The target is a bacterial protein of the N-acetyltransferase family: MKRSIELKSLGAEHQGEVMNILNYYVENSFAAYPEKKLPDAFYGNLLEMTKGYPAYVVKIDGKVIGFSFLRAYNPVAFNESAEITCFIDKDYSGKGIGKIILNKIEESGKNKGICNILASISSQNASSLKFYEKNGFVECGRFPEIGKKFGKKVDVVYMIKKINHISNN

The starting binder is a nanobody: EVQLVESGGGLVQAGGSLRLSCAASGSTSGIIFMGWYRQAPGKQRVVVASIDINGIAFYSNSVKGRFTISRDNAKNTVYLQMNSLKPEDTAVYYCWLQVAQIPSYWGQGTQVTVSS

Modelled complex:
Amino acid sequence: MKRSIELKSLGAEHQGEVMNILNYYVENSFAAYPEKKLPDAFYGNLLEMTKGYPAYVVKIDGKVIGFSFLRAYNPVAFNESAEITCFIDKDYSGKGIGKIILNKIEESGKNKGICNILASISSQNASSLKFYEKNGFVECGRFPEIGKKFGKKVDVVYMIKKINHISNN
Amino acid sequence: EVQLVESGGGLVQAGGSLRLSCAASGSTSGIIFMGWYRQAPGKQRVVVASIDINGIAFYSNSVKGRFTISRDNAKNTVYLQMNSLKPEDTAVYYCWLQVAQIPSYWGQGTQVTVSS
């Protein structure tokens, strides 16, 4: 029997499952900067910031096992550039699911006029750096030692993928 | 766990000035932008101004020339100097932080009311 993989628009009903995934990485990795769990109510910030942008959960057999969205890189300017967030449940990582939801994000981003997707990645998050590199992102900048997590100094590495191009007209 | 504390809102007559402040506390690692949004009654929240880590400021067209955003990186505080205020500037003003790798943080907002 084949698995059922579904992509659904990110909605208010996904709060518990999305926050559980995010908070695992908050507490156990360099994939997110906070060291302590974010409250469930933080999800409201996520919904507000993704208004008008592609935002999805990925489900397998009815269970949310990942999420991804775009948000404005600079909400005042550079409207054709967006920043991506993507998290996959640890028990489902390494199974190509990140690429599936990334492809949906890129497709929807193109349809909304987004030309550049930026990913901001901790220098200590080697798996994320490799994931984006394999998916056509290239390093475009680095903020050296801008942060600290778990007693370690980290750079924020920016990677970029061009998913659309500006019309010559 | 970042907390944002806004201050400086209030009632002011048209043509007057207000200065908003927002202090960020908690972990301040990875802040890329700080800024202000506002929400008028019955309207969607819209961006007013932002300032990047290098101090480069960006303004919406409706406030250019009247508002000035600045930041004090040592205090993790962002300021909005609002001059030549108009009744259409009446709104709740929200402090906003964009942090690398996670969704942005919002303050609880401070009311600005501009009477004619």

Each chain is numbered sequentially, without an antibody numbering scheme. The nanobody's CDR3 runs from the target's helices past Arg71 on a strand, CDR1 faces the strands bearing Phe143 to Tyr158, and CDR2 and the framework meet the loop from Tyr73 to Phe78. All structures and binding effects here are computed, not measured. Each step mutates the best binder so far, the parent sequence; mutated residues are the binder's, and their contact partners are the target's.

The first step, Q98S, replaces a glutamine that lies against Arg71 and hydrogen-bonds to Glu83 and the Tyr73 backbone. It is predicted to be neutral and is not kept. Serine bonds to Arg71 instead, which may offset the lost contacts.

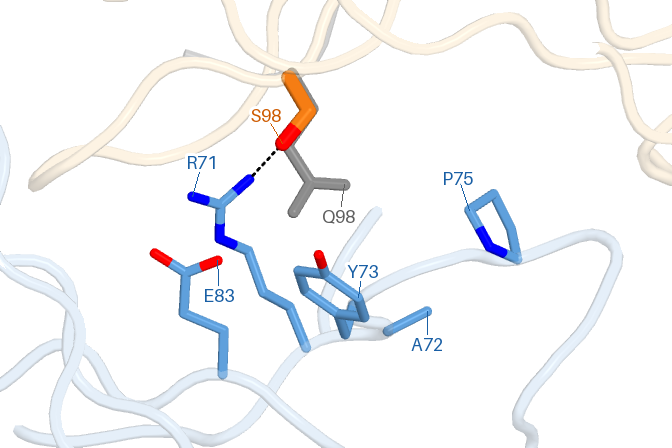
Q98S near Arg71, Tyr73 and Glu83, with the old side chain gray, the new one orange and target residues blue. The close-ups each come from a single predicted structure, whose polar contacts are dashed; the text counts only contacts that most of the models share.

Next come S29D and S104Q. Ser29 bonds to the Lys148 backbone, while Ser104 touches Met49 and bonds to Arg71. The pair is a predicted loss. The variant cannot be placed reliably on the target, so contacts offer no explanation.

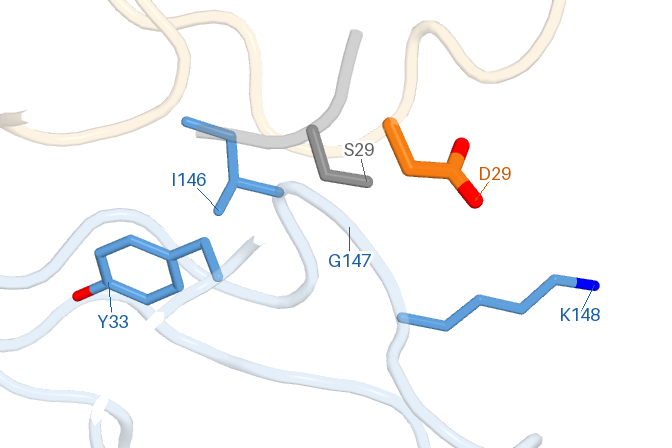
S29D near Gly147 and Lys148.

G30F, V99G and I102V alter a glycine grazing Ile146, a valine whose backbone bonds to Arg71, and an isoleucine against Ala32 and Pro34. The score is essentially unchanged, and the parent stays. Phe30 reaches Tyr33, Ile146, Gly147, Val154 and Val156, but lost contacts with Lys148, Met49 and Leu38 may cancel the benefit.

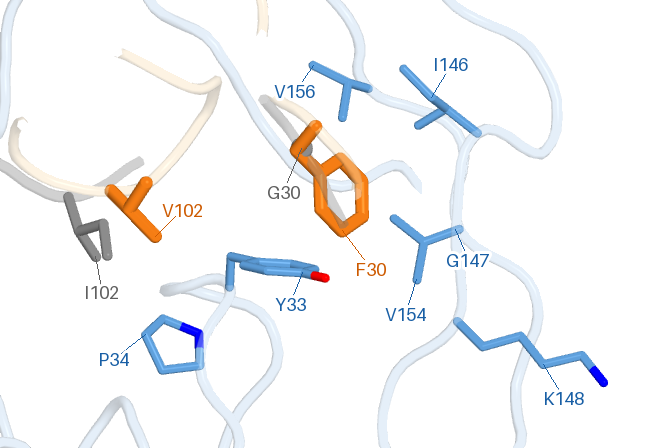
I102V and G30F with Tyr33, Pro34, Ile146 and Val156.

The following step combines S29D, G30F and V99G, at positions contacting Lys148, Ile146 and Arg71. This predicted gain becomes the parent sequence. Phe30 covers the same largely hydrophobic patch plus Lys148, Asp29 rests on Gly147, and Gly99 keeps the backbone bond. Burying the ring is a plausible benefit, though no mutation is isolated.

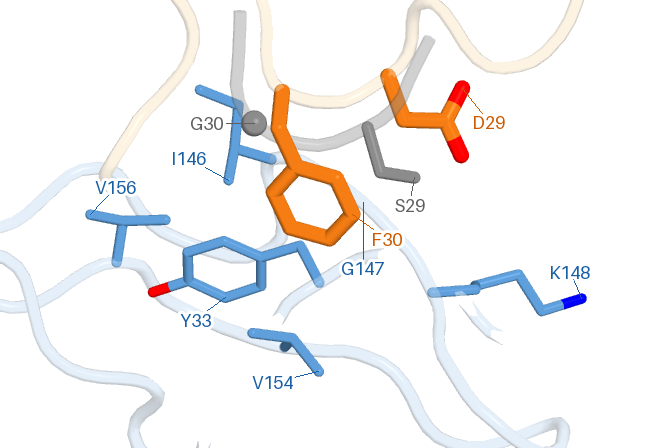
G30F and S29D near Tyr33, Ile146, Gly147 and Lys148.

I53R, I102V and S104Q follow. Ile53 touches Ile146, Ser104 contacts Asn45, Met49 and Arg71, and Ile102 now sits among Leu22, Phe42, Leu46, Phe69 and Thr85. The variant is far inferior by the score. Its placement is uncertain, leaving the cause unresolved.

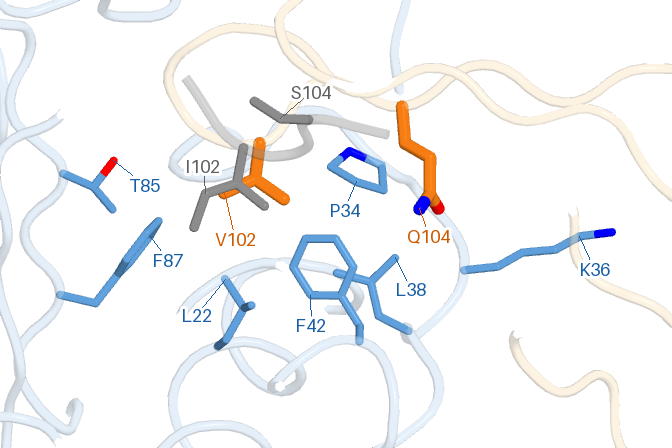
I102V and S104Q with Leu22, Phe42 and Thr85.

P103L replaces a CDR3 proline lying against Pro34 and Phe42. It is predicted to improve binding and is carried forward. Leucine touches only Pro34, but the binder's Gln101 gains Thr85 and Phe87, so freeing the backbone from the proline ring may let the loop settle better.

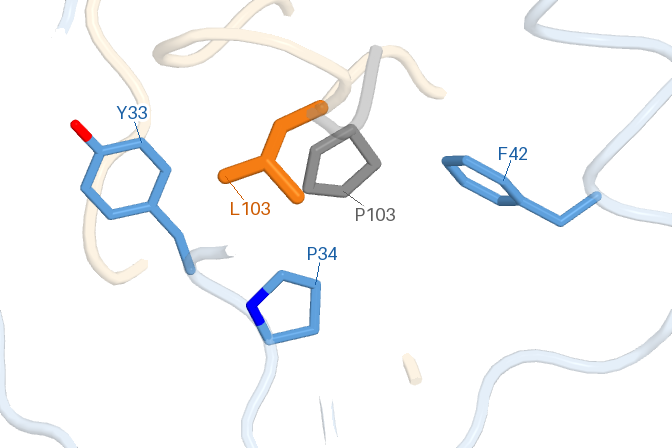
P103L beside Pro34 and Phe42.

D29E, F30N and S104F change the aspartate at Gly147 and Lys148, the ring on the hydrophobic patch, and a serine whose backbone bonds to Asn45. A large predicted loss results. Phe104 reaches Glu48 and Met49, but Glu29 makes no lasting contact and Asn30 only skims Ile146 and Gly147. Uncovering the patch is a likely cost.

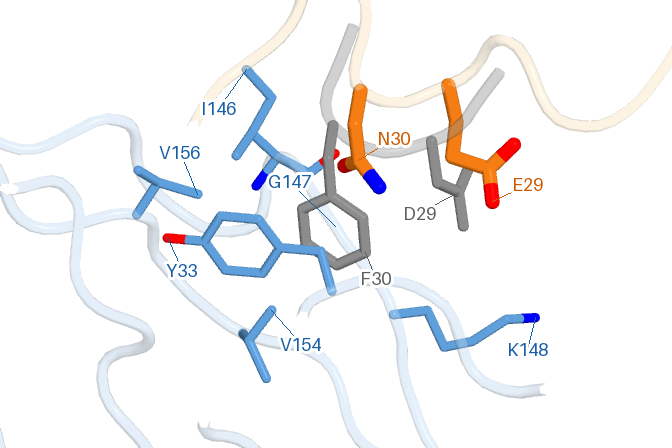
F30N and D29E near Ile146, Gly147 and Val156.

In S50R, Y59L and I102R, the old residues respectively bond to Asn74, graze Val76, and nestle among Leu22, Pro34, Phe42 and Leu46. The variant is a much poorer predicted binder. No reliable complex emerges, although a charge would be expected to suit Ile102's nonpolar surroundings badly.

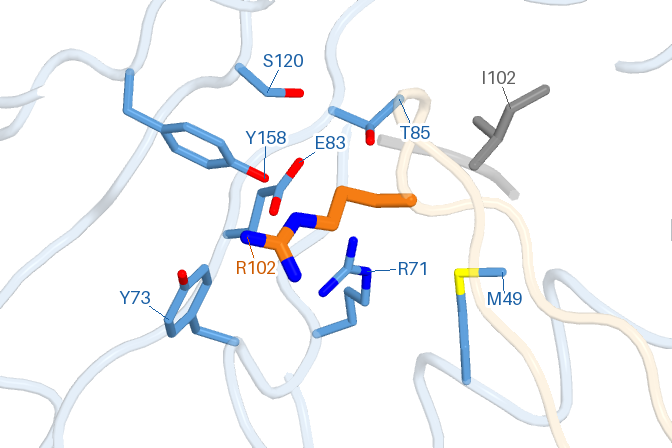
I102R laid onto the parent's pose, with Arg71, Glu83 and Thr85.

G99Y and A100H enlarge a glycine bonded to Arg71 and an alanine touching Tyr33 and Val156. They are predicted to be strongly deleterious. His100 reaches Phe143 and Ile146 and bonds to Tyr158, while the binder's Ile32 and Ile53 lose Phe143. The added bulk may displace the neighbouring loops.

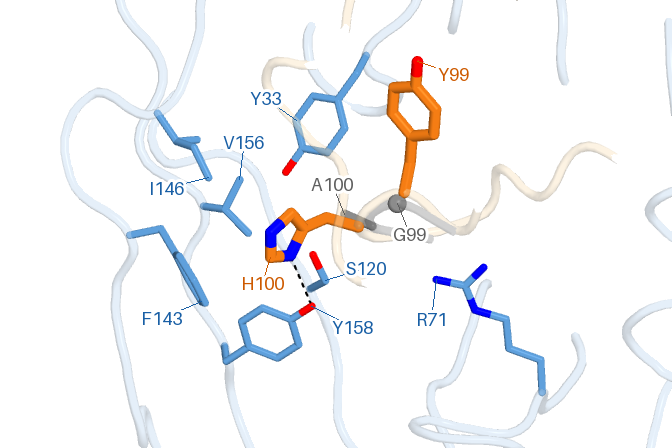
A100H and G99Y near Arg71, Phe143 and Tyr158.

I32T, at an isoleucine against Phe143, is then paired with Q98S, at the glutamine contacting Arg71 and Tyr73. The predicted loss is large. Thr32 still touches Phe143, and Ser98 trades the Tyr73 bond for one to Arg71. These modest changes do not explain so steep a fall.

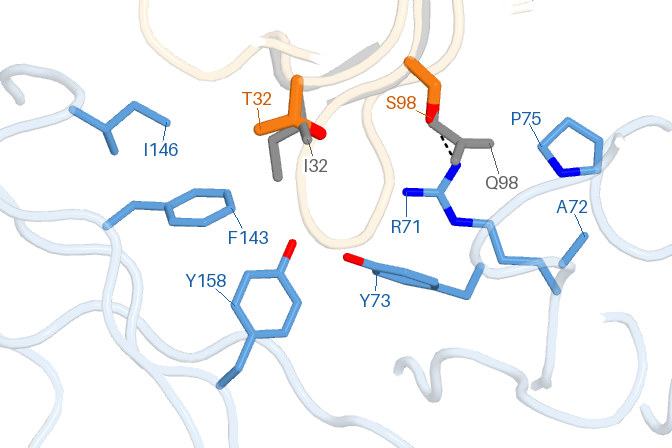
I32T and Q98S with Arg71, Tyr73 and Phe143.

F30L and I32V shrink the CDR1 side chains on the hydrophobic patch and on Phe143. This is predicted to impair binding. Leu30 retains only Tyr33 and Ile146, and Val32 merely brushes Tyr158, suggesting that size matters here as well as hydrophobicity.

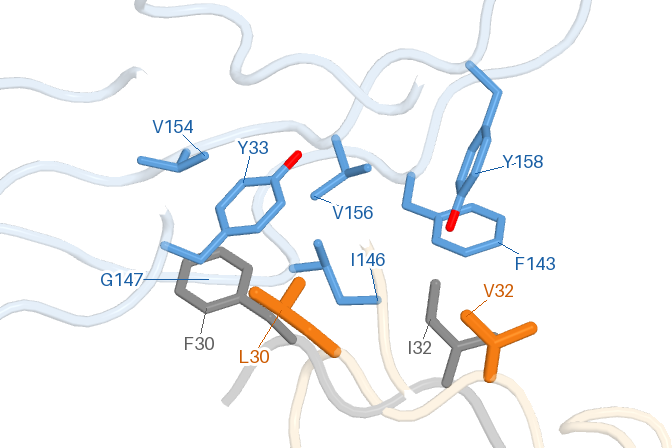
F30L and I32V near Tyr33, Phe143 and Ile146.

F33L and S50G remove a ring lying on Tyr73 and Asn74 and a hydroxyl bonded to Asn74. By the score, the result is far inferior. It has no dependable pose, so a weakened hold on this loop is only a conjecture.

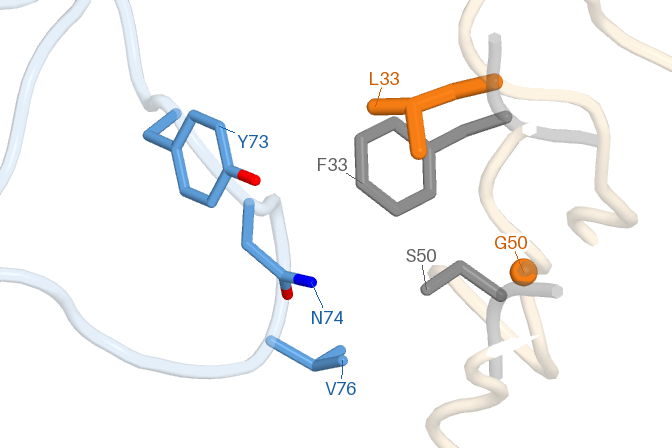
F33L and S50G beside Tyr73, Asn74 and Val76.

I53R and A100P replace an isoleucine against Phe143 and Ile146 and the alanine against Tyr33 and Val156. The variant is a better predicted binder and becomes the parent sequence. Both new residues keep those partners, and the binder's Ser104 and Trp106 gain contact with Met49, though CDR1 releases Lys148. Proline may stiffen CDR3 usefully, but its share cannot be separated from arginine's.

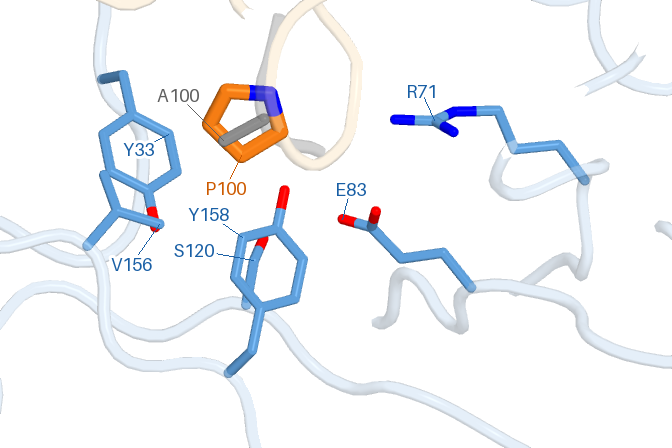
A100P between Tyr33 and Val156.

F58H and Y105T change aromatic residues resting on Val76 to Phe78 and on Phe42, respectively. Together they are predicted to be neutral, and neither is kept. Histidine preserves the loop contacts, while threonine only grazes Asn45, so the tyrosine's contact may be dispensable.

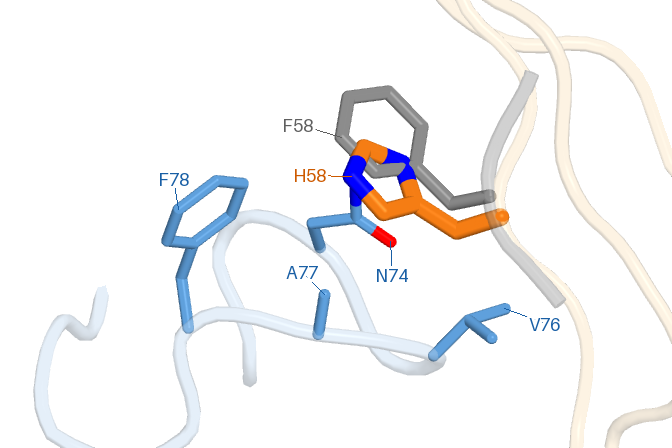
F58H beside Val76, Ala77 and Phe78.

I32T is next made alone, where isoleucine touches Phe143 and Tyr158. It is predicted to be deleterious. Threonine keeps only Phe143, and the binder's Phe33, Ser50 and Arg53 each lose a contact. A smaller, polar side chain probably fits these aromatic rings less well.

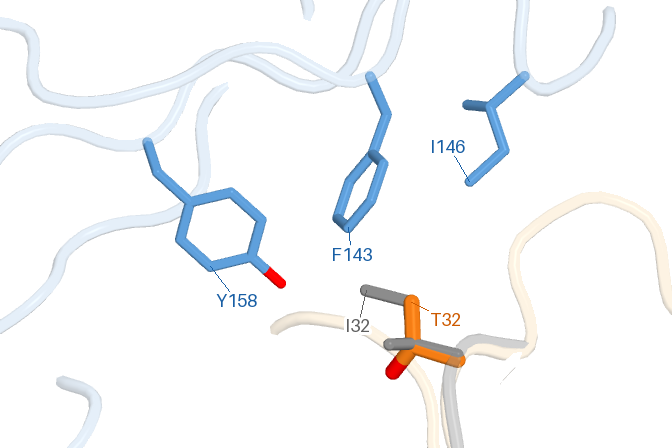
I32T near Phe143 and Tyr158.

R53I, Q98S and I102F alter the arginine on Phe143 and Ile146, the glutamine at Arg71 and Tyr73, and the isoleucine in the nonpolar pocket. The combination is a poorer predicted binder. Ile53 keeps its partners and Phe102 adds Ala32, Leu38 and Phe87, but Ser98 hardly reaches Arg71 and the binder's Gln101 loses Phe87. The larger ring may crowd its neighbour.

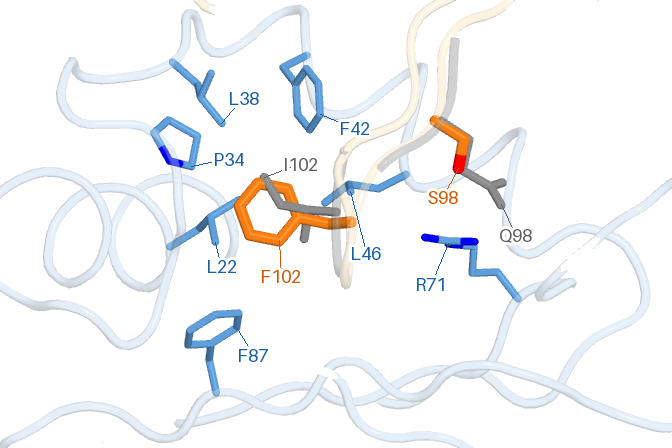
I102F and Q98S with Leu22, Phe42, Arg71 and Phe87.

R53I is also tried with S104D, replacing the arginine on Phe143 and Ile146 and the serine at Asn45 and Met49. The outcome is a predicted loss. Asp104 forms a salt bridge with Arg71, but Ile53 loses Ile146, the binder's Gln98 loses its Tyr73 bond, and its Trp106 leaves Asn45 and Met49. These losses may outweigh the charge pairing.

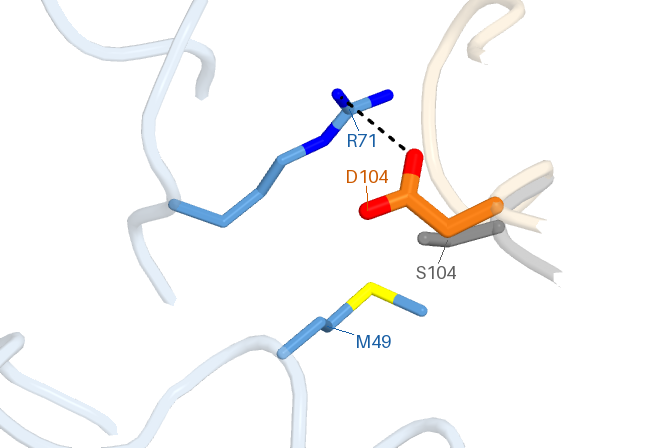
S104D beside Met49 and Arg71.

F30A and F33L remove the CDR1 rings from the hydrophobic patch and from Tyr73 and Asn74. They are predicted to impair binding severely. Ala30 scarcely meets Ile146 and Leu33 keeps only Asn74, so lost packing is the likely cause.

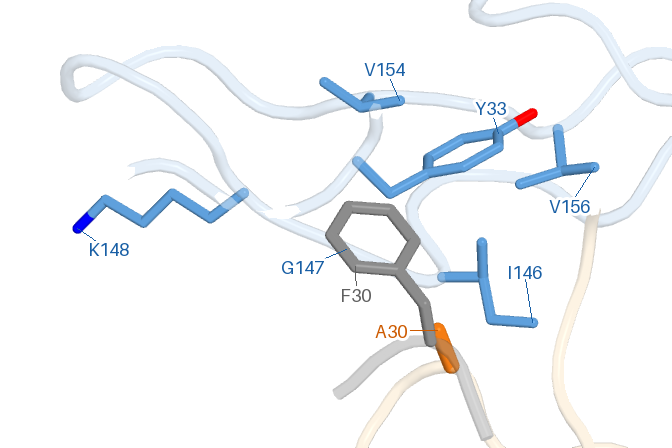
F30A near Tyr33, Ile146 and Val156.

The best design carries S29D, G30F, I53R, V99G, A100P and P103L, and is a far better predicted binder than the start, with a confidently modelled interface: EVQLVESGGGLVQAGGSLRLSCAASGSTDFIIFMGWYRQAPGKQRVVVASIDRNGIAFYSNSVKGRFTISRDNAKNTVYLQMNSLKPEDTAVYYCWLQGPQILSYWGQGTQVTVSS

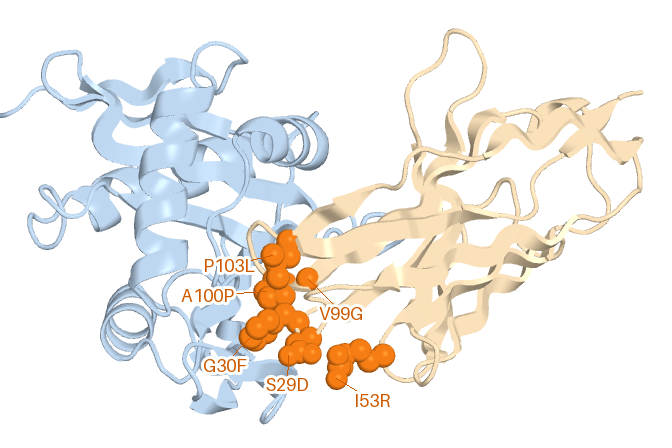
The final complex, with the target pale blue, the binder pale orange and side chains that differ from the start as orange spheres.

Against this target, the predictions favor a large aromatic residue at binder position 30, covering Tyr33, Ile146, Val154 and Val156, and isoleucine at 32 against Phe143 and Tyr158. Arginine at 53 can pack alongside, on Phe143 and Ile146. The target's Tyr73 to Phe78 loop is held by Phe33, Ser50 and a ring at 58, with framework support from Val47 and Trp96. In CDR3, they favor compact residues at 99 and 100, isoleucine at 102 in the pocket by Leu22, Phe42 and Leu46, leucine over proline at 103, and serine at 104. Gln98 and the backbone at 99 and 101 supply hydrogen bonds around Arg71.

The predictions disfavor smaller or polar residues at 30 and 32, removing the ring at 33, bulk at 99 and 100, and charge at 102 or 104, although most of these were tested only in combination. Neither added contacts nor a new salt bridge ensures a predicted gain when neighbouring residues lose their hold.